User: The target is a DUF2147 domain-containing protein from Bradyrhizobium.

Target sequence: MSDKDKATSTDPSGTWLVEDGRTRIRLERCGPSRDRICGFIVWMKEPVDKRGQPYRDSQNPDPDKRARMLLGHQLIMGLQATPEGRFAGDIYNAEDGKSYSVSLWRESPDRLKLRGCLIKILCQTQTWQQTLDVLPGQLVGLTGDLNGPRADKEWAQVPAPKPTPVKGK

Starting minibinder: GFSVFSKMFSKEAIRKKIEELRKEGAEPLAQALENYLNSLGNPEESKKQMEKLEEAFERYEKEEERRKRQ

Modelled complex:
């Protein structure tokens, strides 16, 4: 049985509402063989702070990333398919600037499970709901377009459709 | 918040796990987890308590492995 067959049968690609209802995450295939999963914030219930300024990634350990807006940033960094039909790797949490080990899997056409552990005996699982609509402020463009999410440099190496020039819109 | 993990490791979830561990008789691990819970709100203390919690978990795991082999 090939790794390709397992990944295809449980594909988590799509746009998902996080369990608390405050963000939508777009998952898509990435990596040289398109067998990894990358994730981007494409919508936030509250995209600006109390002063009306966009939230920025100010806690990021990389100084070069601290000025980026949270809306559109990459938080899921190339999860790898496992033999059990899940995807595992790291998710970045901009609120504390830390990355956490997680696994995720599509449980049904409209539900995605994400499981993270503080220690092996203390694990929590979230359920994310598929979304098919578009909310005000939601990024809908291709990754790399001005109206789309932004891949980190390490993950933009995969050939993708060239972004449409702003004037050509 | 805006964090995908803002509710994943709530105080309530940690307290529930402490209760489960005490019912199992895993008191050293339960105490380490409670010490970690009580340190939330102080980042430097939480880091220290997480290290102690990881050590307690390793001891717990080794004892469970030994018990299963008997």
């Amino acid at each position: 049985m090939s790794d390709k067959d397992k990944a295809t049968s449980t594909d988590p690609s799509g746009t998902w509402l996080v369990e608390d209802g405050r963000t939508r995450i777009r998952l898509e295939r990435c990596g040289p063989s398109r067998d990894r999963i990358c994730g981007f914030i494409v919508w936030m219930k509250e995209p600006v702070d109390k002063r009306g300024q966009p939230y920025r990634d100010s806690q990021n350990p990389d100084p070069d990333k601290r000025a980026r807006m949270l809306l559109g940033h990459q938080l899921i960094m190339g999860l790898q398919a496992t033999p059990e039909g899940r995807f595992a790797g790291d998710i970045y949490n901009a609120e504390d600037g830390k990355s956490y080990s997680v696994s995720l899997w599509r449980e049904s056409p409209d539900r995605l499970k994400l499981r993270g552990c503080l220690i092996k005996i203390l694990c929590q699982t979230q359920t994310w709901q598929q979304t098919l609509d578009v909310l005000p402020g939601q990024l809908v463009g291709l990754t790399g377009d001005l109206n789309g999410p932004r891949a980190d440099k390490e993950w933009a190496q995969v050939p993708a459709p060239k972004p449409t020039p702003v004037k050509g819109k | 918040g805006f964090s995908v993990f803002s509710k994943m490791f709530s105080k309530e979830a940690i307290r529930k796990k402490i209760e489960e561990l005490r019912k199992e008789g895993a008191e050293p691990l339960a105490q380490a987890l409670e010490n970690y819970l009580n340190s939330l709100g102080n980042p430097e203390e939480s880091k220290k308590q997480m290290e102690k919690l990881e050590e307690a978990f390793e001891r717990y795991e080794k004892e469970e492995e030994r018990r299963k082999r008997q």

Advisor: Every structure and outcome here is a computed prediction, unverified by experiment.

User: Do the binder swaps G1S and V4I together improve binding?

Advisor: No, they are predicted to be roughly neutral. S1 keeps the glycine's backbone hydrogen bond to target R22. In the binder's first helix, I4 sits against target V18, I91 and W128 and bonds through its backbone to Q126, just as valine does. The starting design remains the incumbent.

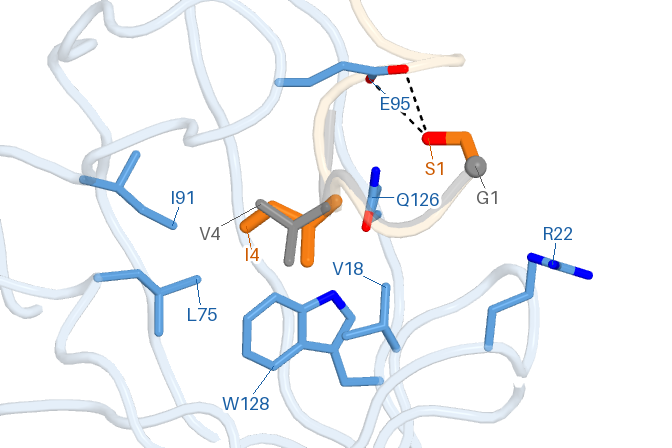
V4I and G1S near target V18, R22, I91, Q126 and W128, with old side chains gray, new ones orange and target residues blue. These views use one predicted model apiece and draw its polar contacts as dashes; some don't hold up in repeat predictions, and the text doesn't count them.

User: Would replacing the incumbent with the M50H variant improve our hit?

Advisor: Yes, a predicted improvement. In the binder's fourth helix, M50 simply rests on target L118. Histidine keeps that contact, lies against target Y100, and hydrogen-bonds to K98 and the L118 backbone. A ring that can both pack and form hydrogen bonds seems to suit this partly polar patch. M50H is carried forward.

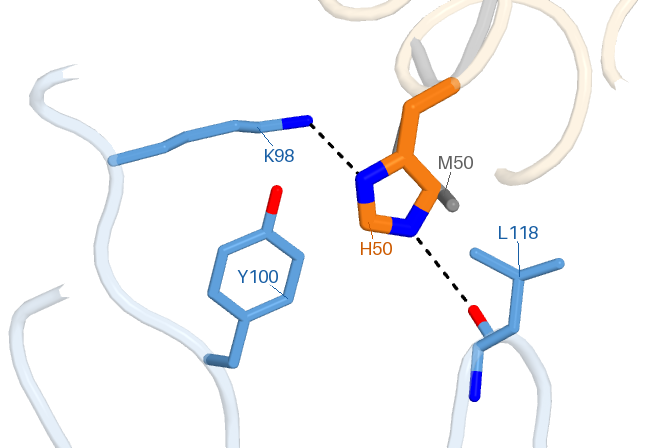
M50H beside target K98, Y100 and L118, with the old binder overlaid on the new pose.

User: Is G1S with A13V an upgrade?

Advisor: Yes, a large predicted upgrade. G1 only grazes target R22 in the incumbent, while S1 hydrogen-bonds to target E95. In the second helix, A13 hardly reaches target L122, whereas the larger valine packs against Q124. Binder S6 also gains a hydrogen bond to target N93, and binder K7 a salt bridge to target D20. Neither swap is tested alone, so the credit is shared, and both are kept.

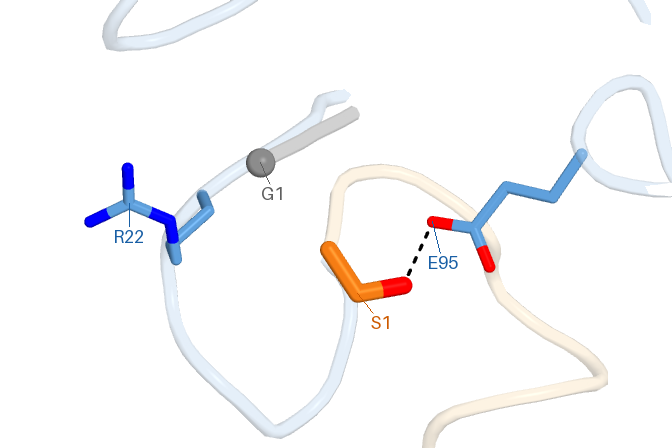
G1S with target R22 and E95.

User: E51D plus E61N: good idea or bad idea for binding?

Advisor: Good idea, predicted affinity rises. Both sit in the fourth helix. E51 scarcely meets target K98, but the shorter aspartate forms a salt bridge with it. E61 only brushes target K120, and N61 has no lasting contact. The bridge is a plausible explanation, though the swaps are not separated. Both join the incumbent.

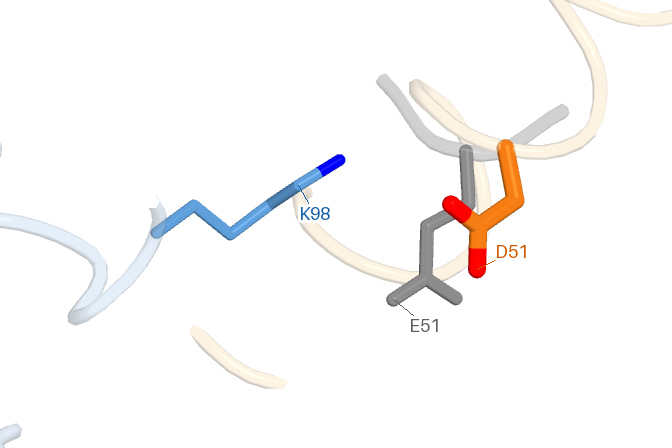
E51D with target K98.

User: Does P43V improve binding?

Advisor: Yes, in the prediction. Proline and valine at this fourth-helix position both lie against Q59 in a target loop, and binder M8 picks up target T125. The local contacts don't explain the gain. P43V is carried forward.

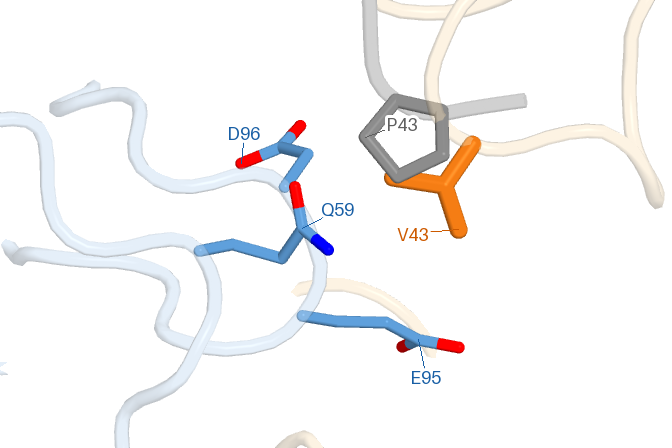
P43V near target Q59, E95 and D96.

User: Would the F5A variant improve on the incumbent?

Advisor: No, a major predicted setback. From the first helix, F5 presses against the target's strands at I91, N93, Y100, G116, C117 and L118. Alanine gives up all of that and merely grazes target Q126, probably leaving a hollow where the ring sat. F5 stays.

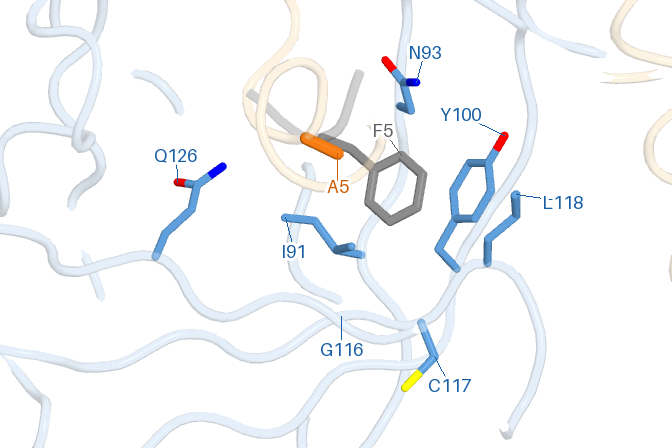
F5A among target I91, N93, Y100, G116, C117, L118 and Q126.

User: Is S3E with L53E an upgrade?

Advisor: No, a steep predicted downgrade. S3, in the binder's opening loop, hydrogen-bonds to target N93. Glutamate loses that bond and puts a negative charge beside target E95. In the fourth helix, L53 packs against target I119, while E53 finds no stable partner. The binder also shifts on the target. Either swap could be responsible, and neither is kept.

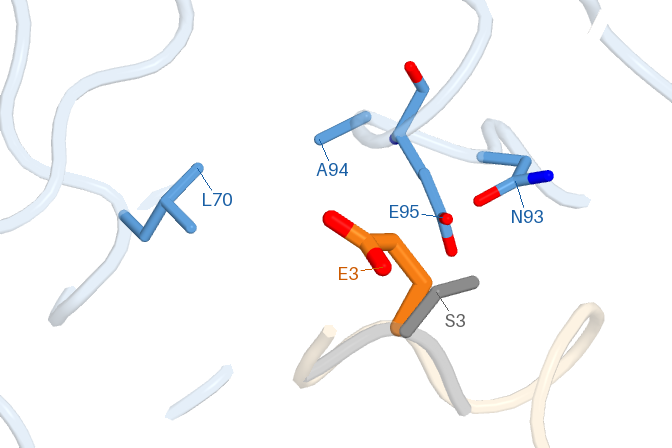
S3E near target L70, N93, A94 and E95.

User: F57Y: good idea or bad idea?

Advisor: Neither, really. Predicted binding holds steady. Both rings reach from the fourth helix to lie against the target loop residues K120 and I121, and the added hydroxyl seems to contribute little. The incumbent keeps F57.

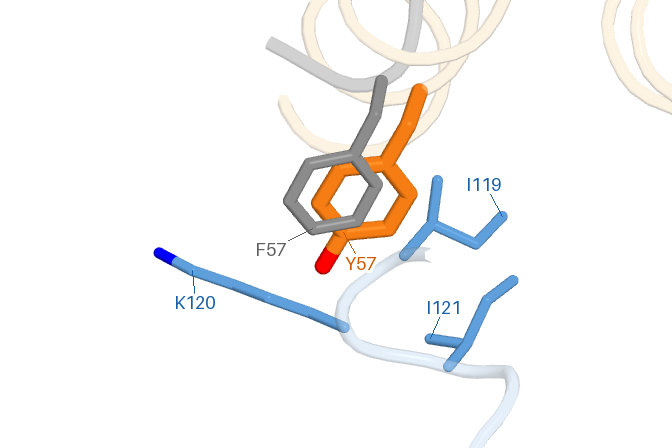
F57Y beside target I119, K120 and I121.

User: Does F5D improve binding?

Advisor: No, it makes predicted binding much worse. Aspartate loses the ring's packing across the target strands, keeping only a glancing touch on N93. The binder shifts, and its S1 and S6 lose hydrogen bonds to target E95 and N93, respectively. Together with F5A, this suggests the site needs hydrophobic bulk. F5 is retained.

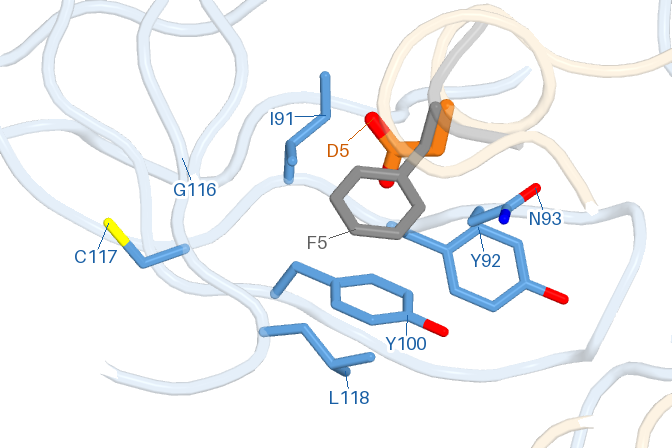
F5D among target I91, N93, Y100, G116, C117 and L118.

User: Would moving to the S6Y variant improve our hit?

Advisor: No, a large predicted setback. S6, in the first helix, hydrogen-bonds to target N93 and E95, and tyrosine makes only faint contact with either. Neighboring binder F5 also comes off target C117 and L118. Tyrosine still has a hydroxyl, but probably holds it too far out to replace serine's. The incumbent stands.

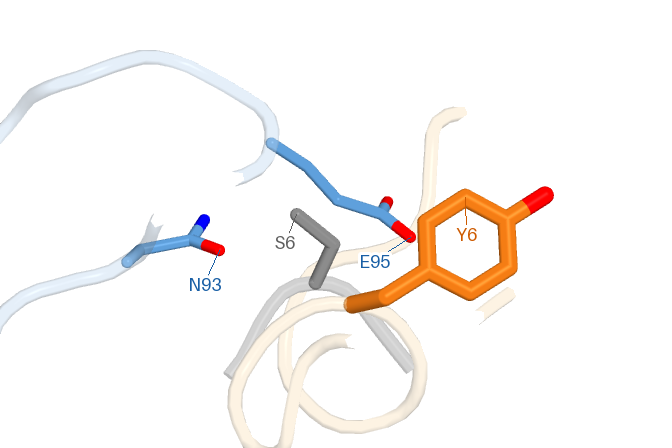
S6Y with target N93 and E95.

User: Is M8H an upgrade?

Advisor: No, a big predicted downgrade. M8 extends from the first helix across target L114, G116, Q124, T125 and Q126. Histidine only skims Q124. A rigid, polar ring apparently cannot follow this strand surface as flexible methionine does. M8 stays.

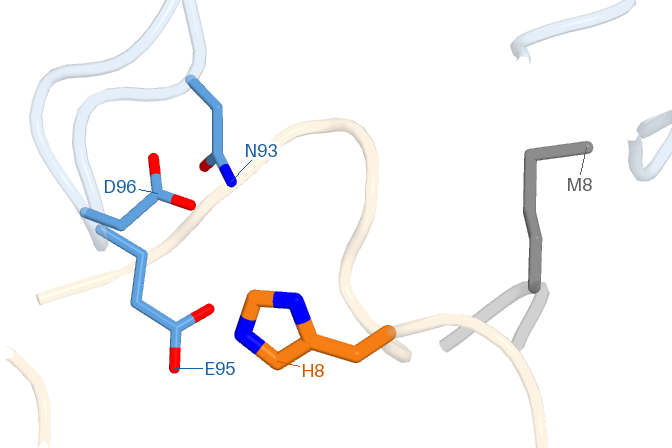
M8H with target N93, E95 and D96, the old binder overlaid on the new pose.

User: And M8L, good idea or bad?

Advisor: Bad idea; predicted binding drops sharply. Leucine keeps target G116, Q124, T125 and Q126 but no longer reaches L114, and binder V4 loses target T23. The shorter, branched shape may fit less well, though these modest contact changes don't fully explain so large a drop. The swap is discarded.

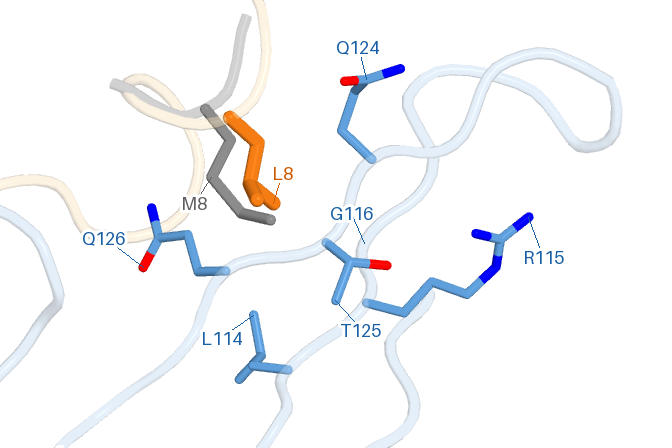
M8L against target L114, G116, Q124, T125 and Q126.

User: Does M8Q improve binding?

Advisor: No, predicted binding is far worse. Glutamine is close to methionine in length, yet of that whole patch it only brushes target Q124. Its polar amide is presumably a poor substitute for the greasy sulfur-containing tip, so reach alone seems insufficient. The incumbent is unchanged.

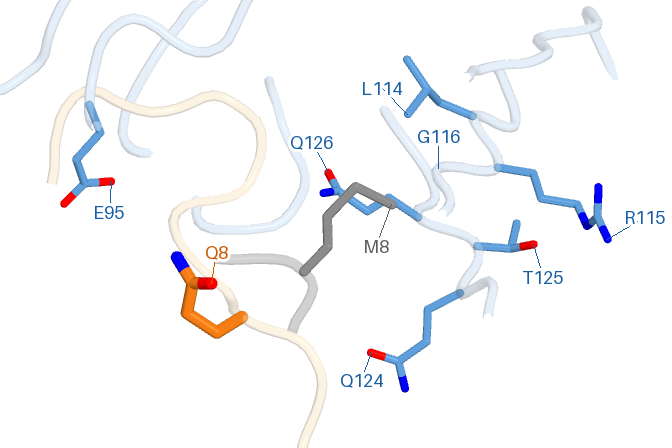
M8Q near target L114, G116, Q124, T125 and Q126.

User: Would the L53P variant make a better hit than the incumbent?

Advisor: No, a severe predicted setback. Proline loses leucine's packing against target I119 and makes no steady contact of its own. E53 lacked that contact too, which suggests it matters, although proline may also distort the binder's fourth helix. L53 is kept.

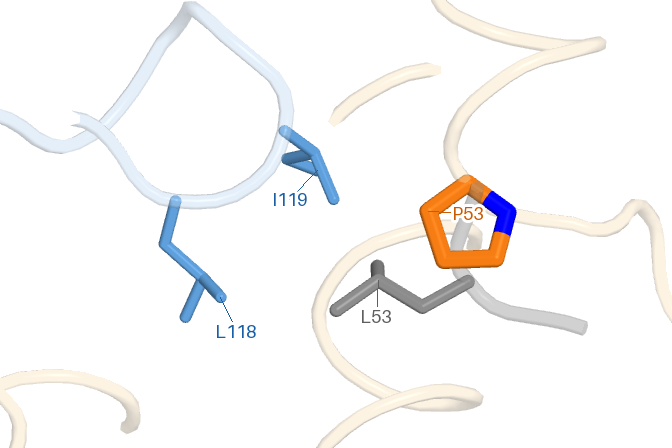
L53P beside target L118 and I119.

User: Is S3A with M8E an upgrade?

Advisor: No, a large predicted downgrade. A3 still touches target E95 but lacks the hydroxyl that bonded to N93. E8 keeps only target Q126 from methionine's patch and brings a negative charge close to target E19. The other position 8 results make M8E a likely contributor, but the cost of S3A alone is unknown. Neither is adopted.

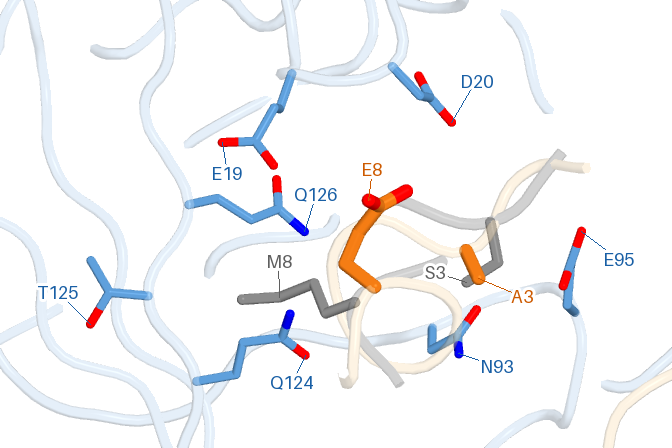
M8E and S3A near target E19, N93, E95, Q124, T125 and Q126.

User: M8I: good idea or bad idea for binding?

Advisor: Bad idea; predicted binding falls a long way. Isoleucine holds on to target Q124 and Q126 but loses L114, G116 and T125, and binder F5 slips off target C117 and L118. As with leucine, a branched hydrophobic side chain seems unable to match methionine's fit. M8 remains.

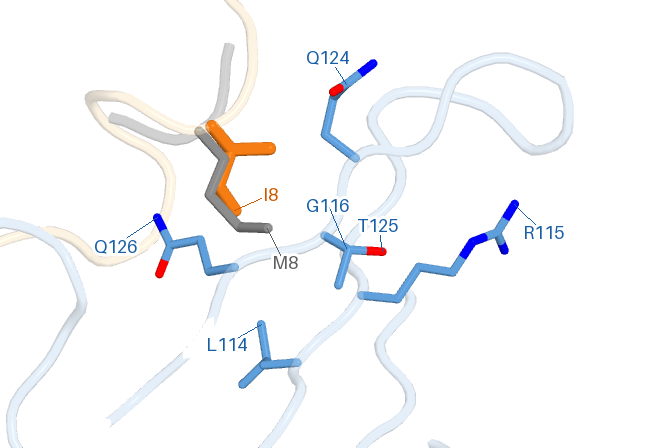
M8I near target L114, G116, Q124, T125 and Q126.

User: Which design is best overall, and what does this target want from a binder?

Advisor: The best carries G1S, A13V, P43V, M50H, E51D and E61N. It is predicted to bind far better than the start, with a confidently modelled interface.

Final sequence: SFSVFSKMFSKEVIRKKIEELRKEGAEPLAQALENYLNSLGNVEESKKQHDKLEEAFERYNKEEERRKRQ

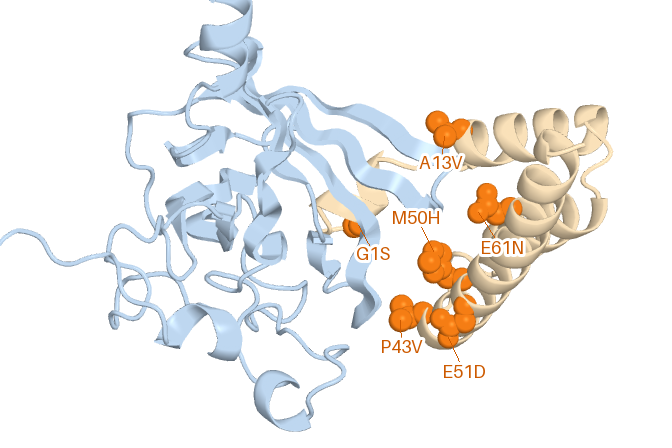
The final complex, with the target pale blue, the binder pale orange and side chains that differ from the start as orange spheres.

The predictions favor hydrophobic anchors on the target's strands. Binder position 5 suits a large ring against target I91, Y100 and L118. Position 8 suits methionine, long, unbranched and nonpolar, reaching from target Q124 and Q126 to L114. Along the fourth helix, they favor leucine at binder 53 against target I119, and either phenylalanine or tyrosine at 57 against target K120 and I121.

Around those anchors, they favor compact polar side chains: serine at binder 6 for target N93 and E95, and histidine at 50 for target K98, Y100 and L118. Valine at 43 helps for unclear reasons. Serines at binder 1 and 3, valine at 13 and an aspartate at 51 facing target K98 also look suitable, though the evidence comes only from paired swaps.

The predictions argue against small or charged residues at binder 5, a bulky ring at 6, branched or polar replacements at 8, and proline at 53. Less certainly, they also disfavor glutamate at 53 and acidic side chains placed beside target E95 or E19.